# Nanobody mutations against an Asgard Sm domain-containing protein

The target is an Sm domain-containing protein from the Asgard group: MPIKALEQQLNDIVSIKLKDQRIFRGRLTRCDMYMNLTLVDAEELEEENTKAKYGQVLIRGNNILWIQIPE

The starting nanobody, numbered sequentially along its chain: QVQLVETGGGLVQAGGSLRLSCAASGRTSGLLLMAWFRQAPGTEREFVALISRRGATYYADSVKGRFVISRDNDKNMAYLQMNSLKSEDTAIYYCGAAHRFRIGKELTPEGYSYWGQGTQVTVSS

The two are predicted to dock like this:
């Protein structure tokens, strides 16, 4: 499992899609060996629009479909 | 929307070396992962190595210590330096790329959105 590739995105803004189809965007501040993630200044997105804002979101690694970096 | 072109394949004797290149063009900003896979006749495409945008690498056990993947983001290139080649390294080598880190798929072809045409590597004894 190439966790080091994901750890290199610490302190970057990322977008994350979950298995339940929700999308979150925020600054990645923690990634553990199980791919549990912490985002700060996080937003839930719907059709690229902000649906809700959160201060901090903890995401369980087993709920993640994909992670991307903004262009 | 991303095109990949592999070069550098050829015929080489066992124990020898080759360097493969993969040139990416098109919408290359944000390519998170680039990888090499290979396929011998009658087999599935198998993972060889990957490299992240910031240089983290991961290798299949069968090539560790012999192959080195590298990447030049300014030139949109990935490279595979293959040393100490063996006959079992004979295959078509494919470059793959993705904008997304697809959890659980990174070591499989399903983790990658773009592919090159492949370049043949043949290792003779």

All structures and binding outcomes here are predictions from computed models, not measurements.

## CDR3 and the neighbouring loops

What does R100I do in the starting nanobody's CDR3?

The modelled interaction gets weaker. Arginine lies against target W66 and Q68 and hydrogen-bonds to Q68. Isoleucine cannot make that side-chain bond, but this candidate's placement is too uncertain to confirm a cause. The starting design remains the parent, the design on which each candidate is built.

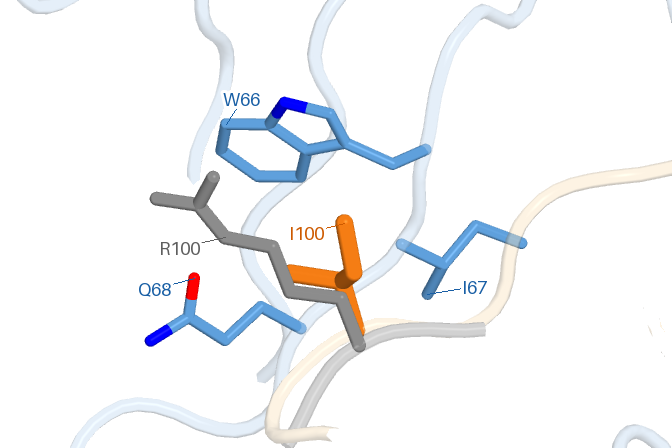
R100I near target W66, I67 and Q68, with the old side chain gray, the new one orange and target residues blue. Only one of the repeated predictions is pictured each time, with dashes for its possible hydrogen bonds; the text follows the consensus of the predictions, so the two can differ.

How does the binder respond to G30Y in CDR1 with I103F in CDR3?

Predicted strength hardly moves. Y30 reaches target I69 and E71, where glycine had no stable contact. F103 matches isoleucine, touching target M35 and I64 and keeping the backbone hydrogen bond to L65. The added bulk brings no net gain, and neither mutation is kept.

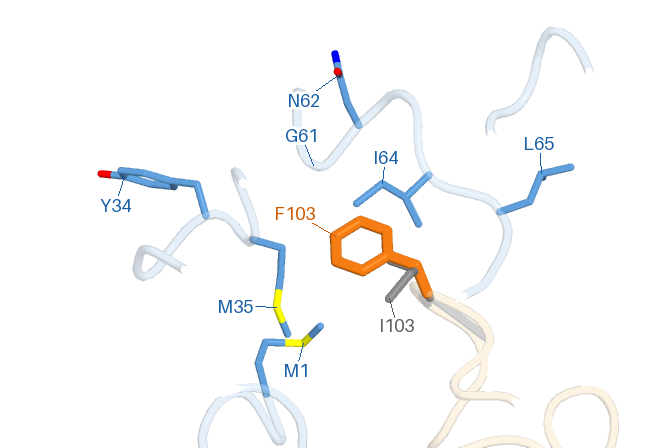
I103F beside target M35, I64 and L65.

What follows from R27S in CDR1 and R54K in CDR2?

The modelled interaction stays about level. Neither residue at 27 holds a contact here. Lysine, also long and positive, reproduces R54's hydrogen bonds and packing with target Q8 and its salt bridge to D12, which probably explains the tolerance. The parent is unchanged.

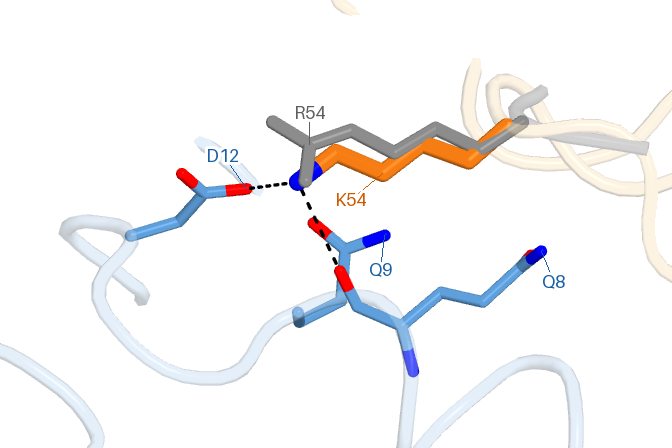
R54K with target Q8, Q9 and D12.

What happens with F101L in CDR3?

This strengthens the modelled interaction. Phenylalanine touches target P2, L6 and M35; leucine retains only P2, along with the backbone hydrogen bond to I67. Binder A56 and Y58 also lose some packing against the target's helix. The smaller side chain may fit more comfortably, though the contacts do not explain the gain. F101L is carried forward.

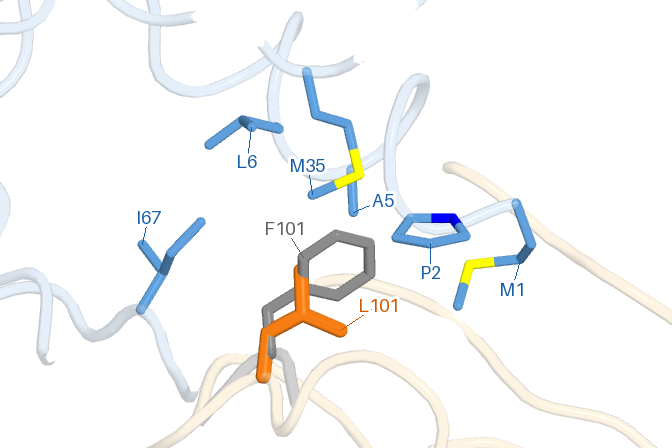
F101L among target P2, L6, M35 and I67.

## CDR2 and the target's helix

How do R27G and S52G compare with this parent?

They leave the modelled interaction much as it was. Binder 27 loses a salt bridge to target E71 that is present in this parent. G52 gives up serine's hydrogen bond to Q8 and only grazes A5, and binder L101 leaves P2. Binder A56 and Y58 regain their helix contacts, perhaps compensating. Both mutations are dropped.

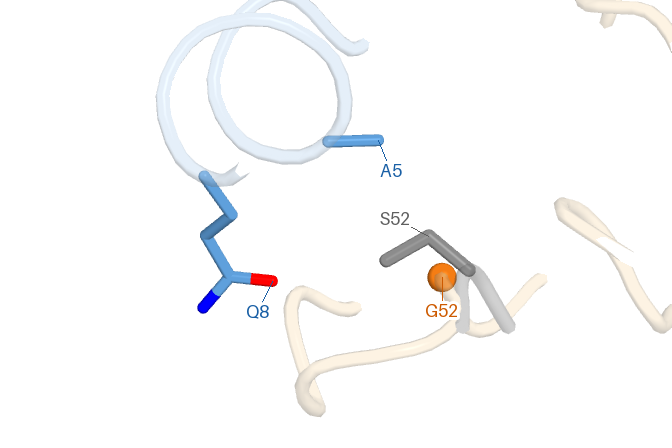
S52G next to target A5 and Q8.

Where does the combination of R54H, L101S and R102V lead?

It leads to a weaker modelled interaction. H54 hydrogen-bonds to target Q9 but loses the bonds to Q8 and the salt bridge to D12, and binder S52 loses its Q8 bond too. S101 keeps the backbone link to target I67 without touching P2. Position 102 only skims L65 and W66 either way. The losses at 54 or 101 could be responsible, and the parent stays.

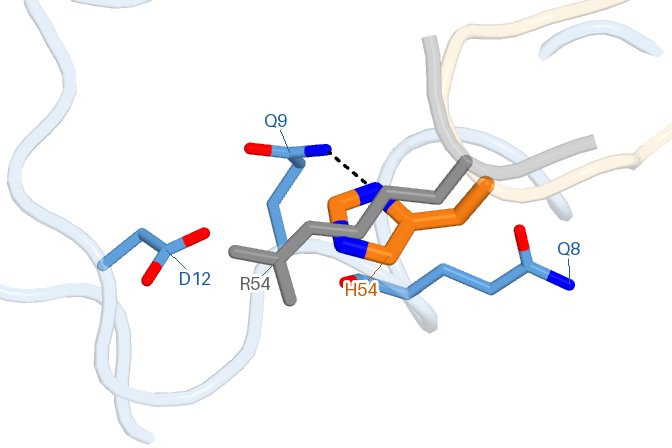
R54H facing target Q8, Q9 and D12.

What is the effect of L32H with R54L?

The modelled interaction becomes much weaker, and the candidate has no reliable placement. In the parent, L32 brushes target Q9 and I67, while R54 engages Q8 and D12. Leucine cannot form a salt bridge, and histidine brings polarity near I67, but either explanation is conjecture. The pair is discarded.

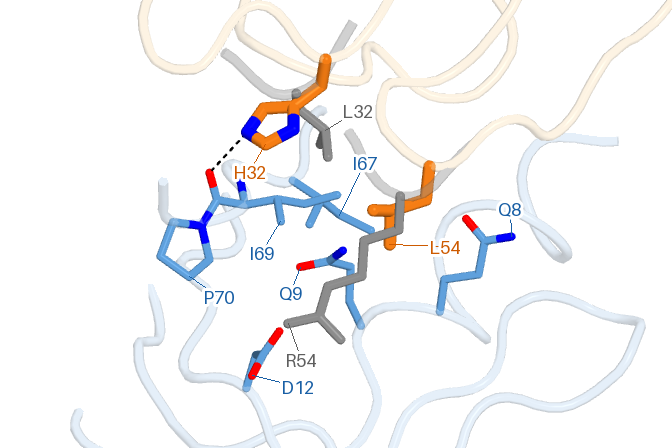
R54L and L32H with target Q8, Q9, D12, I67 and I69.

What is the effect of L32F with S52Y?

The modelled interaction becomes much stronger. F32 turns leucine's glancing contacts into packing against target Q9, I67 and I69. Y52 trades serine's Q8 hydrogen bond for contact with P2 while keeping A5. Elsewhere, binder S29 meets target E71 and binder A56 meets A5, while binder E106 leaves P2. The rings plausibly cover largely nonpolar surface that the smaller residues underfilled, though their shares cannot be separated. This candidate becomes the parent.

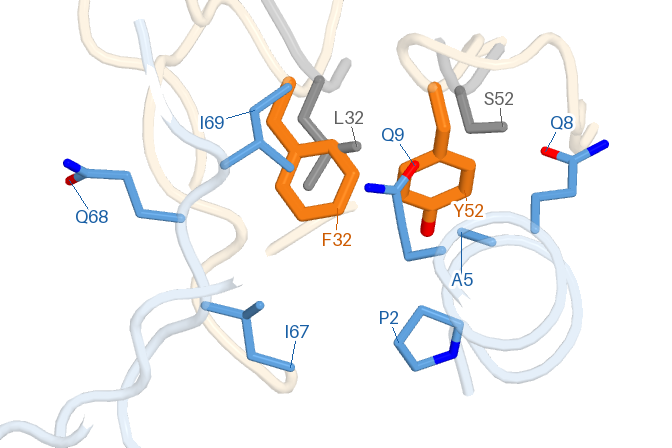
L32F and S52Y with target P2, A5, Q9, I67 and I69.

How does the nanobody fare with R54Y, L101V and R102Y?

A large weakening of the modelled interaction follows. Y54 still rests on target Q8 and Q9 but loses the hydrogen bonds and the D12 salt bridge. V101 keeps its backbone bond but misses P2, while Y102 gains packing on W66. Binder F32 loses target Q9, and binder A56 loses K4 and its Q8 bond. Removing the charge at 54 is again a suspect, without being isolated. None of these is kept.

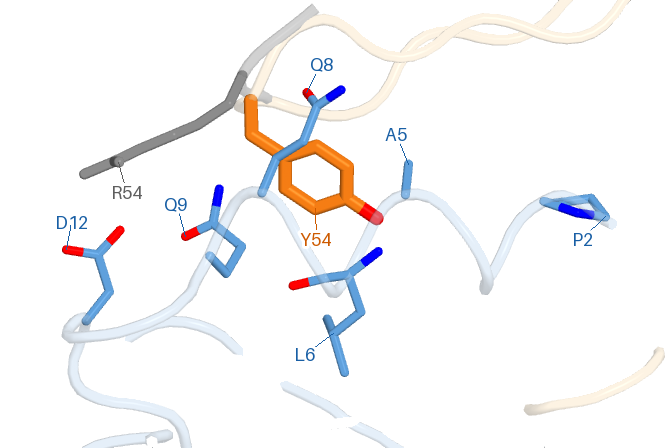
R54Y beside target Q8, Q9 and D12.

What does A56V do on its own?

Modelled strength is essentially unchanged. Valine sits against target K4 and A5 as alanine does, although the backbone hydrogen bonds from binder 56 and 54 to Q8 disappear. Those bonds seem dispensable, or the larger side chain offsets them. The parent keeps alanine.

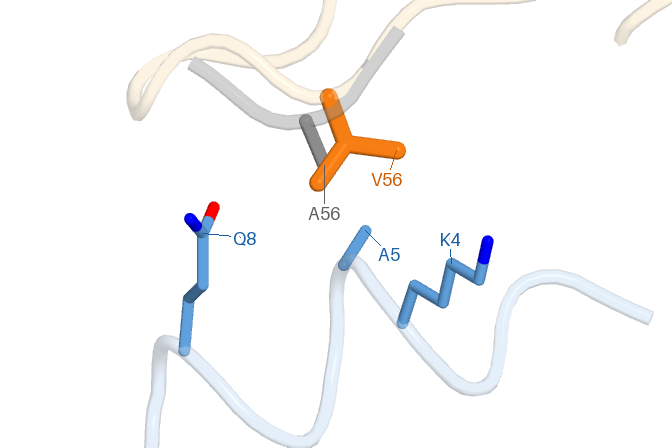
A56V against target K4, A5 and Q8.

## Around the target's strand and the loop beyond

What comes of R100F?

The modelled interaction weakens sharply. Phenylalanine preserves packing with target W66 and Q68 but cannot hydrogen-bond to Q68. Binder S29 and A56 also lose contact with target E71 and A5, respectively. Together with R100I, this suggests that nonpolar bulk cannot replace arginine's polar end. R100 stays.

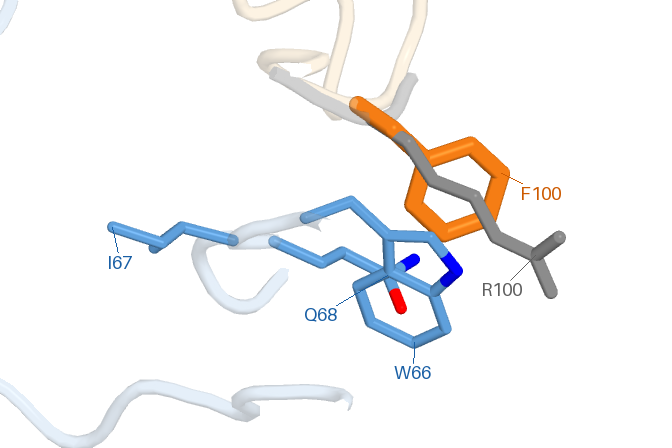
R100F near target W66, I67 and Q68.

How does L31Q in CDR1 turn out?

It makes the modelled interaction far weaker. Leucine has only slight contact with target I69, and glutamine has no persistent contact, which hardly explains so large an effect. Neighbouring binder F32 exchanges target Q9 for A5, and binder A56 loses A5, so L31 may help position the loop. Leucine is retained.

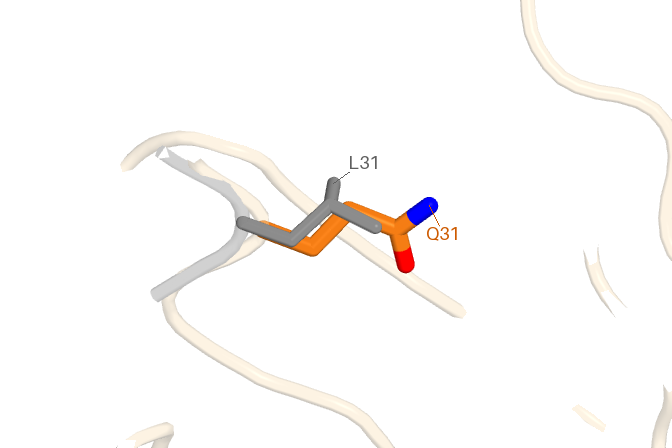
L31Q, with no target residue close enough to be drawn.

What happens when S29G, R53I and A56V come together?

The modelled interaction gets stronger. G29 has less contact with target E71 than serine, and I53 touches I69 as arginine did. V56 keeps K4 and A5, with the backbone bonds from binder 54 and 56 to Q8 again lost. Since A56V alone was neutral, the gain probably involves 29 or 53. Isoleucine may suit nonpolar I69 better, but the contacts do not settle it. All three mutations enter the parent.

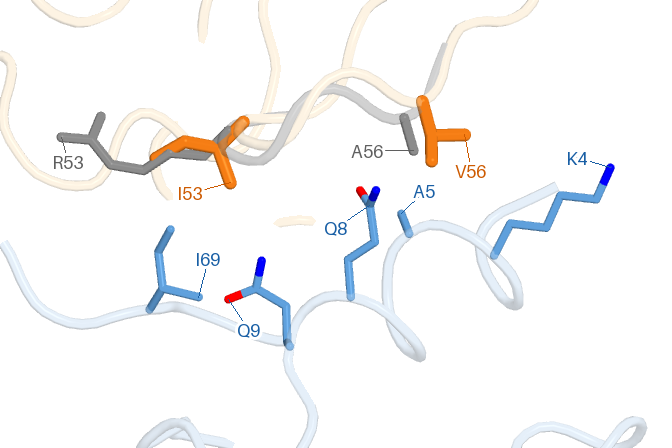
A56V and R53I with target K4, A5, Q8 and I69.

What does R100F do in this parent?

Here the modelled interaction weakens. Packing on target W66 and Q68 survives and the Q68 hydrogen bond goes, this time with no contacts lost elsewhere. That supports the inference that the bond matters, and arginine stays.

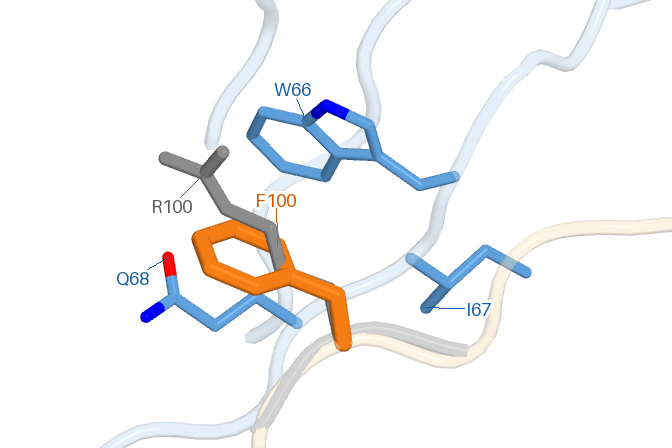
R100F beside target W66, I67 and Q68.

How does G55S in CDR2 affect the complex?

It makes no clear difference to the modelled interaction. Neither glycine nor serine holds a contact with the target, and the loop apparently accommodates both. The mutation is not adopted.

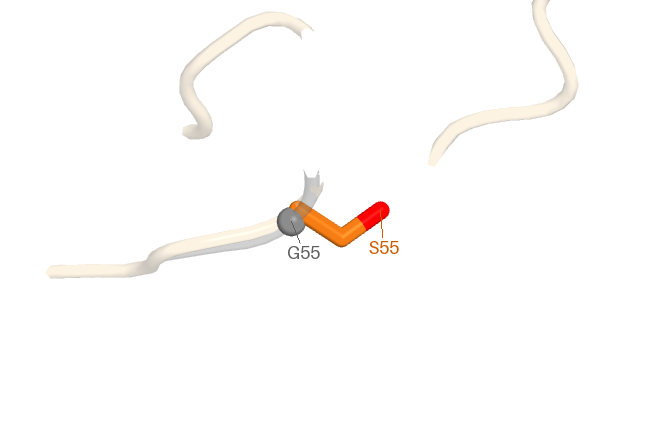
G55S, with no target residue near enough to be drawn.

What results from F32P in CDR1?

The result is a much weaker modelled interaction. Of phenylalanine's target partners, Q9, I67 and I69, proline keeps only I69. Binder I53 also loses I69, although binder I103 gains I67. Proline probably cannot span this patch and may also distort the loop. F32 is retained.

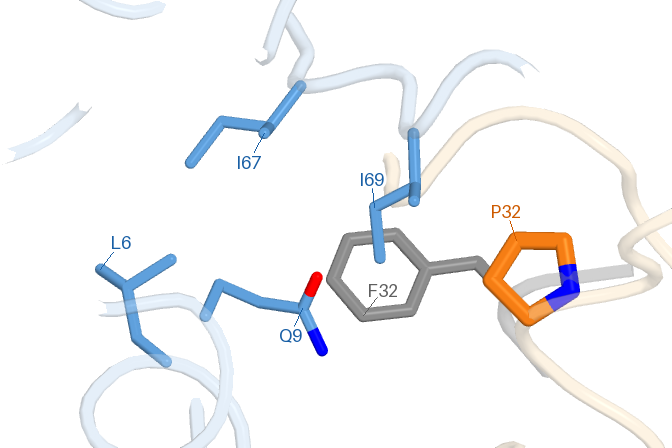
F32P among target L6, Q9, I67 and I69.

## What this target wants from a binder

The best design carries S29G, L32F, S52Y, R53I, A56V and F101L. Its interface is confidently modelled, and its predicted interaction is far stronger than the start's.

Its sequence is: QVQLVETGGGLVQAGGSLRLSCAASGRTGGLFLMAWFRQAPGTEREFVALIYIRGVTYYADSVKGRFVISRDNDKNMAYLQMNSLKSEDTAIYYCGAAHRLRIGKELTPEGYSYWGQGTQVTVSS

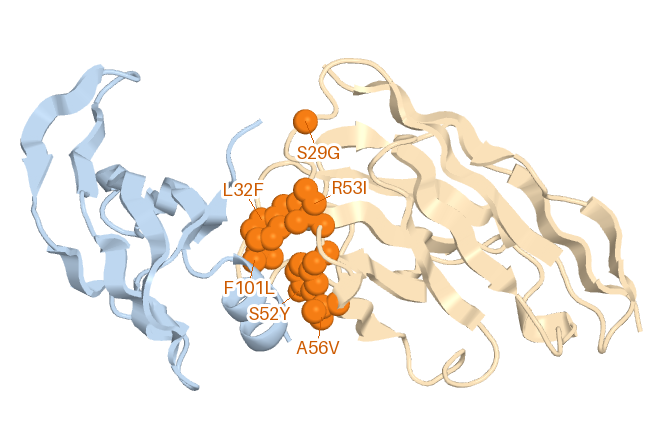
The whole final complex, with the target pale blue, the binder pale orange and side chains that differ from the start as orange spheres.

Along the target's strand, the predictions favor backbone hydrogen bonds from binder 101 and 103 to I67 and L65. Leucine suits 101 better than phenylalanine, and 103 appears to accept isoleucine or phenylalanine against target M35 and I64. Arginine is preferred at 100, where it both packs and hydrogen-bonds to target Q68.

Around the target's helix and the nearby I69, the predictions favor aromatic rings at binder 32 and 52, introduced as a pair. Binder 54 appears to need a long, positive side chain reaching target Q8 and D12. Alanine or valine serves at 56, and isoleucine at 53 is compatible with target I69. Binder R27 forms a salt bridge to target E71, but seems optional.

The predictions argue against nonpolar replacements for R100, proline at 32, and glutamine at 31 despite that position's scant contact. They also discourage uncharged residues at 54 and serine or valine at 101, though these were tried only alongside other mutations.